User: The target is phosphohistidine phosphatase from Gammaproteobacteria.
Target sequence: MTLKSLLLIRHAKSSWKDPSLTDLQRPLKKRGIRNAREMAERIGELKLEIQKIISSPARRAVQTLDEMADATGFGQDSVQIMPELYSFDYDDVIVSLKTLDDLWQSVAMVGHNPAITDAVNFLALEHIGNIPTCGIALLELDIDHWTDLRAGCARLQHYDFPKNDPHSDD
Starting binder sequence: MSIERFEKYLNKIGKRIEKYELDFSEEIEEKVEKKFNKLLELLKIIKKTDDEEIKLKFWEILEALMEILEDFEEEIEKEKEEEEQ

Predicted starting complex, target first:
Amino acid sequence: MTLKSLLLIRHAKSSWKDPSLTDLQRPLKKRGIRNAREMAERIGELKLEIQKIISSPARRAVQTLDEMADATGFGQDSVQIMPELYSFDYDDVIVSLKTLDDLWQSVAMVGHNPAITDAVNFLALEHIGNIPTCGIALLELDIDHWTDLRAGCARLQHYDFPKNDPHSDD
Amino acid sequence: MSIERFEKYLNKIGKRIEKYELDFSEEIEEKVEKKFNKLLELLKIIKKTDDEEIKLKFWEILEALMEILEDFEEEIEKEKEEEEQ
């Protein structure tokens, strides 16, 4: 039996400065970029061997991955954009995760709240109130196949998020 | 997808607003009030029609409001730390 792992990432802090943009088009704010780079260093220190990264198509999610690439090694060859992950409902996230290739033992995902928070609570039977932007949750999954994802199949191995930044402005 | 889930999160965000509303600046209060009122409007529409575009808009505004409250909570924590020094 081989354990799978899942690193759930909420996208970094986004900007509301341009009201003409659709929600899909909203970019990161300067603080969000800084937080993504900081969290990427912390992810790199975990020495994870992530085989596949899946992401919402939202600009703020893709930008989060772009800013994390150098420190984490999350290369473009490993990133797959999945339209289904532009969802705020954790049921959609679980359904999408069940479609993953079983050869991928270790996967990272970038998505949105409340779906990310709810997915962590569902899978690991946790009671986290709100995962902050650029927060990360590493789950160790007691499953052989992604289709076996179910309530309580995971243990929350690591949970972290950016600390306050007094100079966070856009 | 059930109406109860939309109502659950509206109630949760409402409780977070109540926790801090006496401490809001005028700017934050206006931003919070505008977005919360929009959520109420959208929920009324969701109860009448099963429109996926309106449901998506509800979640988008909820996420935006969560980000505003997160920023405010960070400011309050920073102020407490400065007072202790």
Every structure and every binding effect discussed here is computed with a model's interface score, not measured. The starting binder is the first reference. What does the mutant Arg5Lys + Trp59Tyr do to it?

Advisor: Arg5, on the binder's first helix, forms salt bridges with the target's Asp89 and Asp91 and packs against its Tyr90. Trp59, on the third helix, packs on the target's Phe88 and Pro114. The double mutant is predicted to weaken binding, so the reference stays. Its modelled pose is too uncertain to show new contacts. Lysine keeps the positive charge and tyrosine keeps an aromatic ring, so the contacts don't say which substitution costs more.

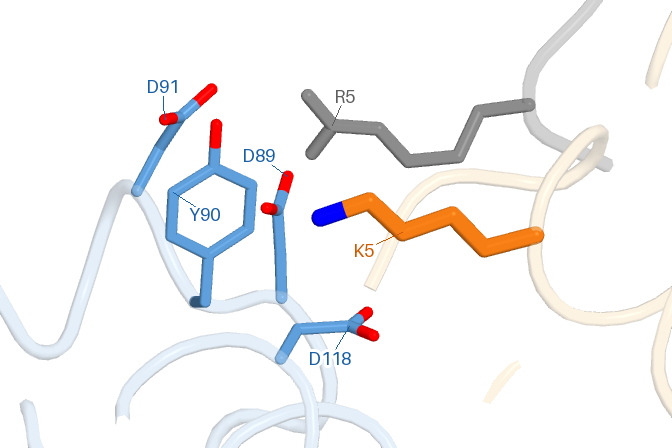
Arg5Lys laid onto the earlier design's pose, with the old side chain in gray, the new one in orange and the target's Asp89, Tyr90, Asp91 and Asp118 in blue. Each close-up shows one of several predicted models, with close polar atoms joined by dashes; the discussion ignores those that don't recur across predictions.

User: Next, Lys12Arg + Glu63Lys. What are those residues doing beforehand?

Advisor: Lys12, on helix 1, only just reaches the target's Gly129. Glu63, on helix 3, is busier: it hydrogen-bonds to the target's His11, forms a salt bridge with Arg60 and packs on Phe88. By the score, this mutant is inferior to the reference and is not kept. No new contacts can be read with confidence. A likely factor is Lys63, which puts a positive charge where the target already has Arg60, though the share of Lys12Arg is unknown.

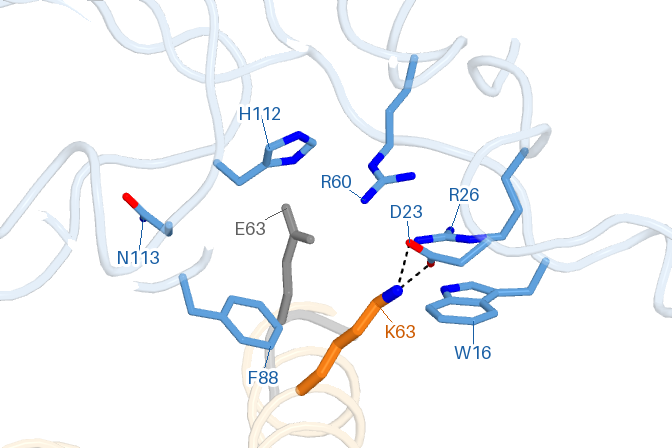
Glu63Lys, with the target's Trp16, Asp23, Arg26, Arg60, Phe88, His112 and Asn113.

User: And a tryptophan at position 5, in Arg5Trp + Glu74Thr?

Advisor: Arg5 still has its salt bridges to the target's Asp89 and Asp91. Glu74, far along helix 3, forms one with the target's Arg31. The mutant is expected to be a weaker binder, and the reference is unchanged. The model gives no dependable picture of the new side chains. Both substitutions remove a charge that has an opposite partner on the target, which probably hurts, but the pair can't be divided.

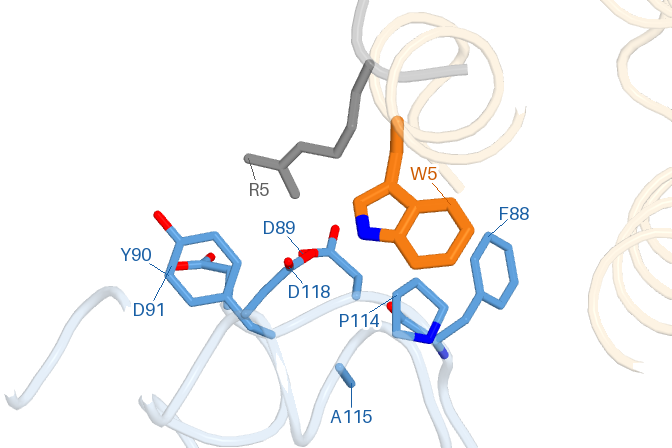
Arg5Trp, with the target's Phe88, Asp89, Tyr90, Asp91, Pro114, Ala115 and Asp118.

User: What about a single substitution, Ala64Ile?

Advisor: Ala64 sits mid-helix 3 and packs on the target's Trp16. Predicted affinity decreases with isoleucine, so alanine stays. The mutant's contacts can't be read reliably. Since this substitution is alone, the loss belongs to it, and the likeliest reason is size: isoleucine is much bulkier than alanine beside Trp16.

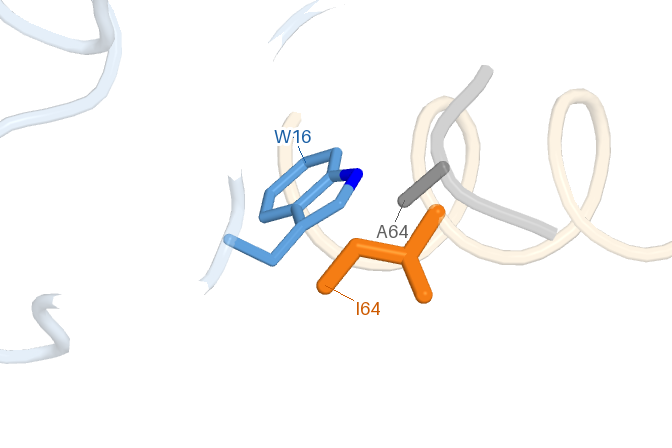
Ala64Ile beside the target's Trp16.

User: Then Glu63Arg + Glu70Val, both on helix 3?

Advisor: Glu63 has the contacts described earlier, to the target's His11, Arg60 and Phe88. Glu70 forms salt bridges with the target's Arg10 and Lys13 and hydrogen-bonds to Asn130. This mutant is expected to hurt, and the reference holds. Its pose is again unclear. Arginine would place like charge near Arg60, and valine cannot pair with Arg10 or Lys13. Either could plausibly account for the drop.

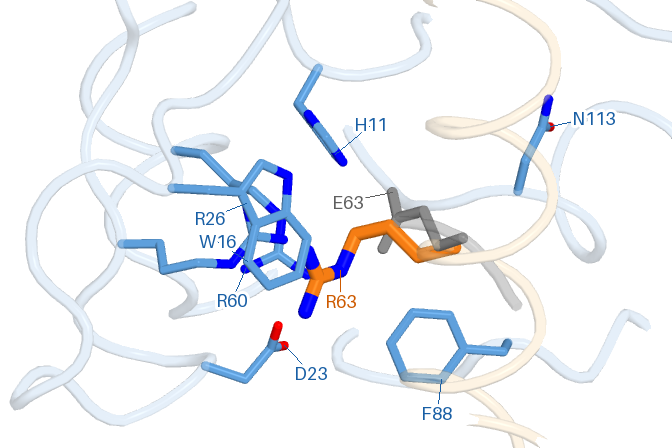
Glu63Arg laid onto the earlier design's pose, with the target's His11, Trp16, Asp23, Arg26, Arg60, Phe88 and Asn113.

User: Does Ser2Lys + Ala64Ser change much?

Advisor: Ser2, in the N-terminal loop, has no lasting contact with the target, while Ala64 packs on Trp16. The mutant is predicted to strengthen binding and becomes the new reference. Ser64 still packs on Trp16, Lys2 touches nothing steadily, and the binder's Glu63 gains a hydrogen bond to the backbone of the target's Asn113. Serine is small enough to keep the old packing, but the contacts don't settle which substitution brings the gain.

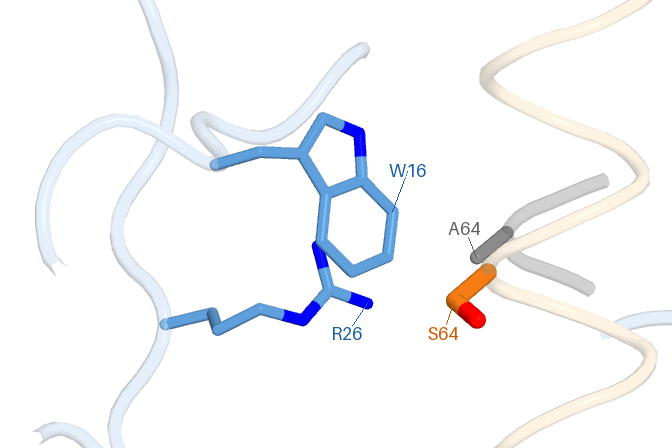
Ala64Ser, with the target's Trp16 and Arg26.

User: From that reference, try Glu60Asn + Glu67Gln.

Advisor: Glu60 hydrogen-bonds to the target's Tyr86 and packs on Tyr86, Phe88 and Asp23, whose like charge is close by. Glu67 forms a salt bridge with the target's Arg26, hydrogen-bonds to Ser14 and its backbone, and packs on Lys13 and Thr133; its own backbone also hydrogen-bonds to Lys13. The mutant is inferior by the score, so both glutamates remain. Asn60 now packs on Trp16 and Asp23, and Gln67 keeps only Lys13 packing and a Ser14 hydrogen bond. Glu63 shifts to Trp16 and Arg26, losing Phe88 and the Asn113 backbone. One probable cost is that neutral glutamine cannot form the salt bridge to Arg26.

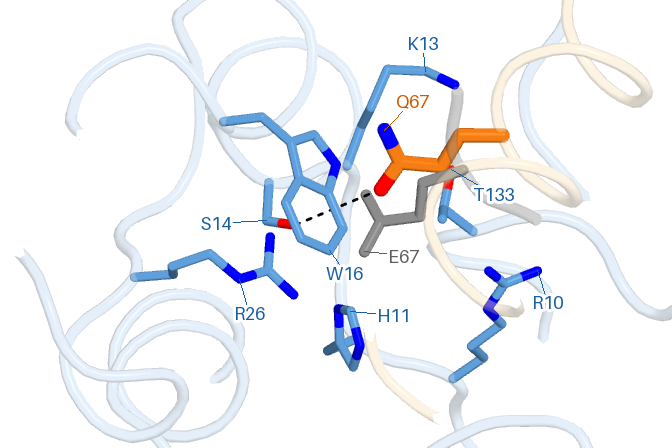
Glu67Gln, with the target's Arg10, His11, Lys13, Ser14, Trp16, Arg26 and Thr133.

User: And Tyr9Gln + Glu67Tyr?

Advisor: Tyr9, on helix 1, packs on the target's Pro114 and Asp118 and hydrogen-bonds to Asp118. Glu67 has the same wide set of contacts as before. Predicted affinity decreases, and the reference stays in place. The new contacts are not resolved with any confidence. The mutant gives up an aromatic ring next to Pro114 and a negative charge next to Arg26, and either loss may matter.

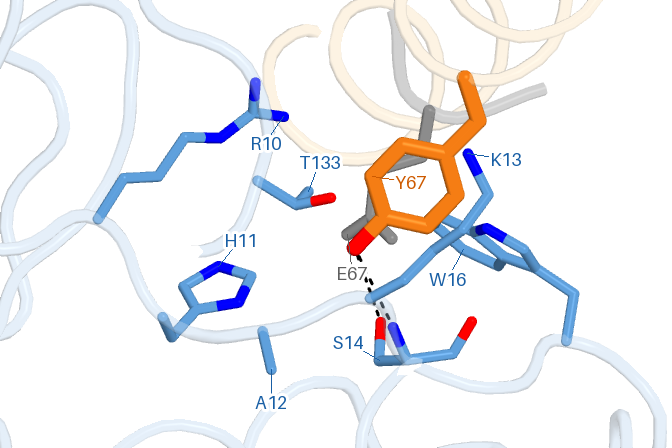
Glu67Tyr, with the target's Arg10, His11, Ala12, Lys13, Ser14, Trp16 and Thr133.

User: What does Trp59Tyr do by itself?

Advisor: Trp59 packs on the target's Phe88 and Pro114. On its own, the substitution leaves predicted affinity about level, and tryptophan is retained. Tyr59 packs on the same two residues. Around it, Glu63 gains a salt bridge with the target's Arg26, Met66 packs on Asn113 and Glu67 hydrogen-bonds to Trp16, while Glu60 loses Tyr86 and Phe88, and Glu63 loses Phe88. An aromatic ring seems to be what this spot needs, and tyrosine supplies one.

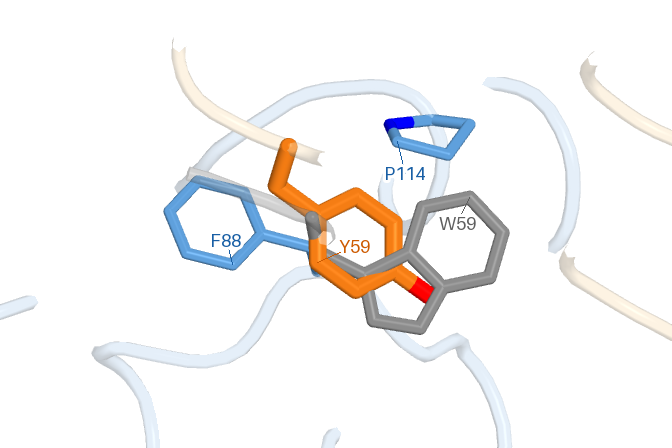
Trp59Tyr, with the target's Phe88 and Pro114.

User: Now strip a side chain away entirely: Glu74Gly.

Advisor: Glu74 forms a salt bridge with the target's Arg31 and packs on Lys163. The mutant scores much the same as the reference and is not carried forward. Gly74 has no steady contact. Elsewhere, Arg16 now packs on the target's Asn130, Met66 on Asn113, and Glu63 pairs with Arg26, while Glu60 loses Tyr86 and Phe88 and Glu63 loses Phe88. The Glu74 salt bridge may be partly redundant, since the binder's Asp71 also pairs with Arg31.

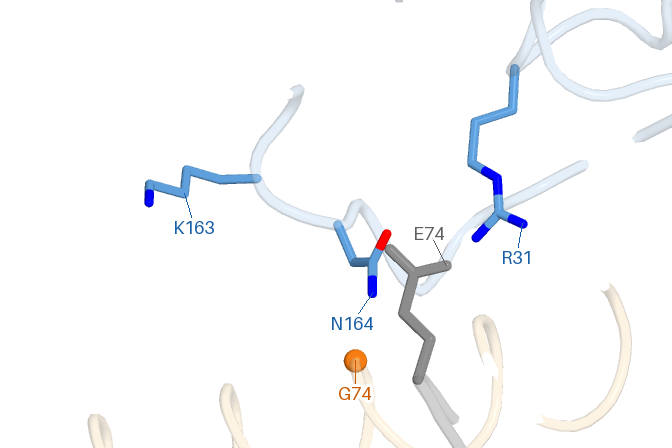
Glu74Gly, with the target's Arg31, Lys163 and Asn164.

User: That brings up Asp71. What of Glu70Gln + Asp71Tyr?

Advisor: Glu70 holds its salt bridges to the target's Arg10 and Lys13 and its hydrogen bond to Asn130. Asp71 packs on Lys13 and forms salt bridges with Lys13, Lys29 and Arg31. The mutant is predicted to weaken binding by a large margin, leaving the reference as it is. No trustworthy contacts can be given for the new residues. The likely reason is that two negative charges vanish opposite a strongly basic stretch of the target, though their separate shares are unknown.

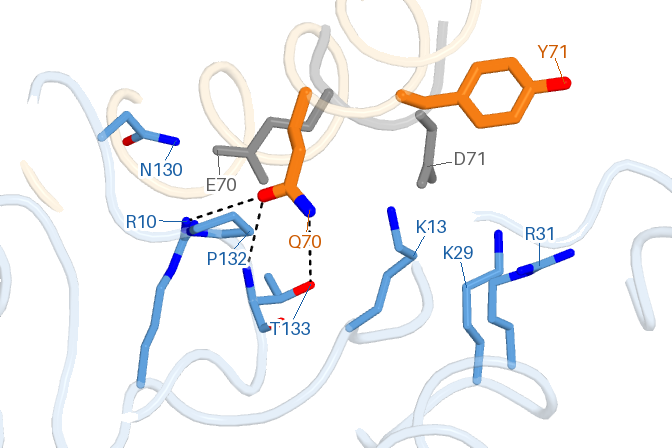
Glu70Gln + Asp71Tyr, with the target's Arg10, Lys13, Lys29, Arg31, Asn130, Pro132 and Thr133.

User: Could large aromatics work instead, as in Ser64Trp + Glu70Trp?

Advisor: Ser64 packs on the target's Trp16, and Glu70 pairs with Arg10 and Lys13 and hydrogen-bonds to Asn130. This is expected to be a weaker binder, and it is set aside. The model does not place the two tryptophans convincingly. Trp70 has no charge to offer Arg10 and Lys13, and Trp64 is far larger than serine; both may contribute.

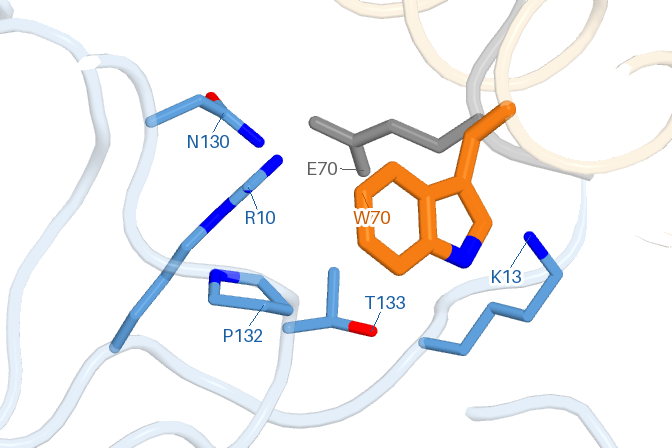
Glu70Trp, with the target's Arg10, Lys13, Asn130, Pro132 and Thr133.

User: How does Tyr9His + Glu74Val compare?

Advisor: Tyr9 packs on the target's Pro114 and Asp118 and hydrogen-bonds to Asp118, while Glu74 pairs with Arg31 and packs on Lys163. The mutant is superior by the score and becomes the reference. His9 keeps the Pro114 packing and the Asp118 hydrogen bond, and Val74 now packs on Pro166. Nearby, Lys8 forms a salt bridge with Asp118, Arg16 packs on Asn130 and Leu62 on Pro114; Leu56 loses Tyr86, and Glu60 loses Tyr86 and Phe88. Nonpolar valine plausibly suits Pro166, but the gain belongs to the pair.

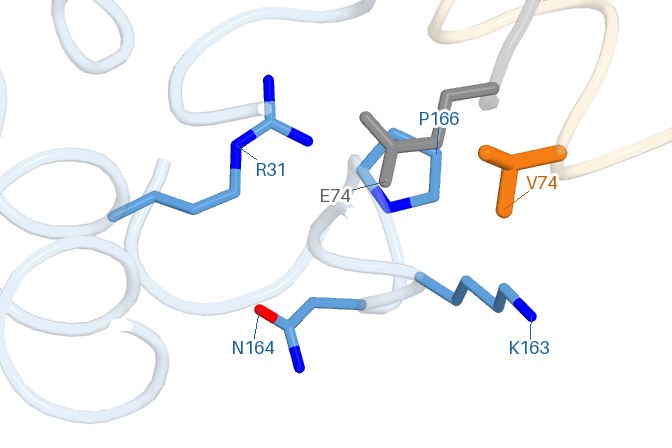
Glu74Val, with the target's Arg31, Lys163, Asn164 and Pro166.

User: Leu62 has just picked up a contact. What happens with Leu62His?

Advisor: Leu62, on helix 3, packs on the target's Pro114. The substitution is expected to help, and His62 enters the reference. Yet His62 makes no steady contact with the target. Met66 moves its packing from Asn113 to Asn130, Lys12 loses a hydrogen bond to the backbone of Gly129, and Arg16 loses Asn130. These contacts do not explain the predicted gain.

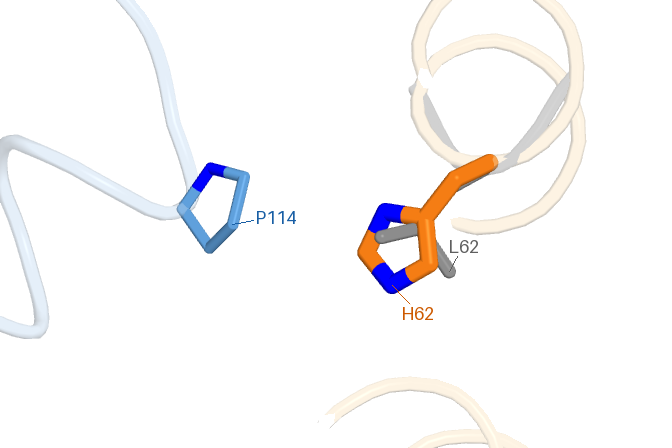
Leu62His, with the target's Pro114.

User: Back to position 64, with Ser64Ile?

Advisor: Ser64 packs on the target's Trp16. Isoleucine is predicted to weaken binding greatly, so serine stays. Its pose can't be read with confidence. As with Ala64Ile, the substitution is alone and bulk beside Trp16 is the probable problem.

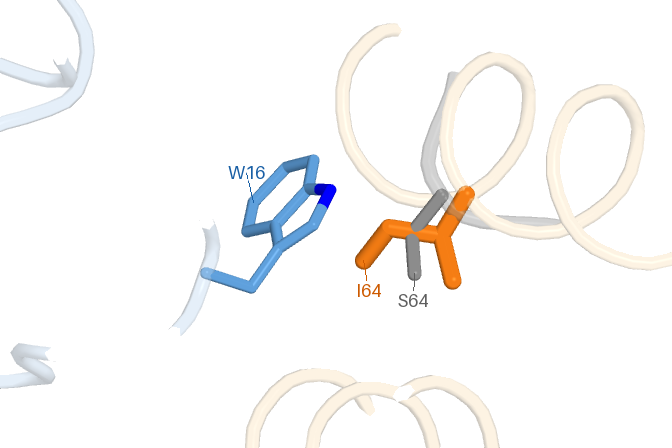
Ser64Ile beside the target's Trp16.

User: And Met66Ser + Glu75Lys?

Advisor: Met66, on helix 3, packs on the target's Asn130; Glu75 comes only marginally near His167. Predicted affinity increases, and this mutant becomes the reference. Ser66 hydrogen-bonds to Asn130, while Lys75 finds no steady partner. Arg16 packs on Asn130 again, and Glu70 adds packing on Pro132 and a hydrogen bond to the backbone of Thr133. In exchange, Glu60 loses its packing on Asp23 and Asp71 its salt bridge with Lys13. A small polar side chain probably suits polar Asn130, though the two substitutions are not separated.

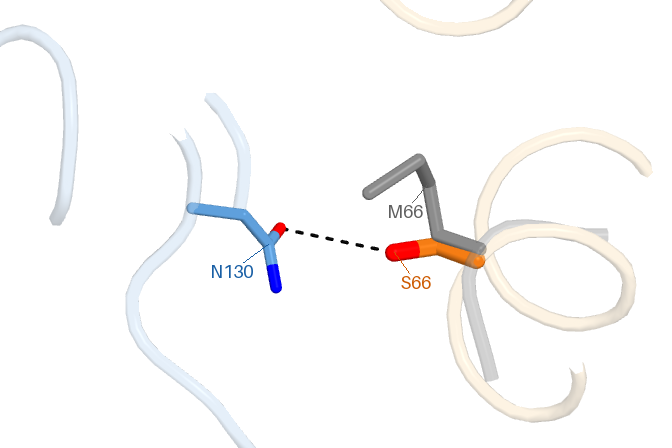
Met66Ser, with the target's Asn130.

User: Which design is best overall, and what does this target want from a binder?

Advisor: The last reference is the best, and it is predicted to bind far more strongly than the starting design. It carries Ser2Lys, Tyr9His, Leu62His, Ala64Ser, Met66Ser, Glu74Val and Glu75Lys.
Final binder sequence: MKIERFEKHLNKIGKRIEKYELDFSEEIEEKVEKKFNKLLELLKIIKKTDDEEIKLKFWEIHESLSEILEDFEVKIEKEKEEEEQ

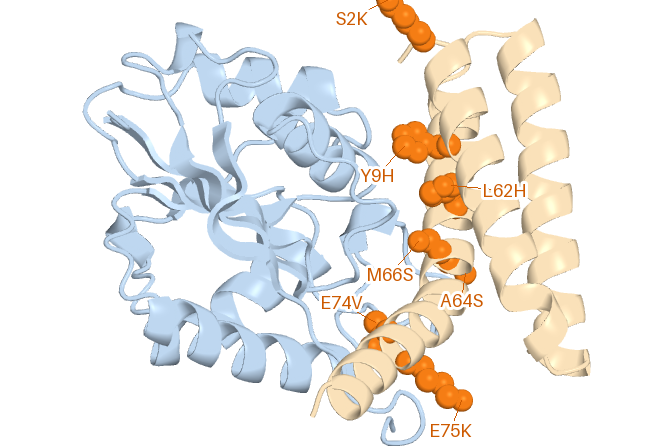
The whole final complex, with the target in pale blue, the binder in pale orange and the side chains that differ from the start as orange spheres.

User: So which positions matter, and what should be avoided?

Advisor: The predictions favor negative charge along the binder's helix 3, facing the target's basic residues. Glu63 serves Arg26 and Arg60, Glu67 serves Lys13, Glu70 serves Arg10, and Asp71 serves Arg31. Every replacement tried at these four positions sits in a weaker mutant, though always with a second substitution, so the individual costs remain uncertain. Lysine or arginine at 63 looks especially unpromising beside Arg60.

At the other end of the interface the charges reverse: Arg5 suits Asp89 and Asp91. Both mutants that replace it score worse, again in pairs.

Position 64 has the clearest lesson. It wants a small side chain against Trp16; alanine and serine are accepted, while isoleucine alone fails twice in the predictions. Position 59 wants an aromatic ring for Phe88 and Pro114, and tyrosine does about as well as tryptophan.

Other positions are more open. Histidine at 9 keeps contact with Pro114 and Asp118, and serine at 66 can hydrogen-bond to Asn130, but both come from paired gains. Position 74 tolerates losing its charge, and in the final model Val74 packs on Pro132, Phe161 and Lys163. Histidine at 62 helps by itself, for reasons the contacts don't reveal.

The predictions therefore advise against bulk at Trp16, positive charge near Arg60, and neutral replacements for the acids that face the basic residues.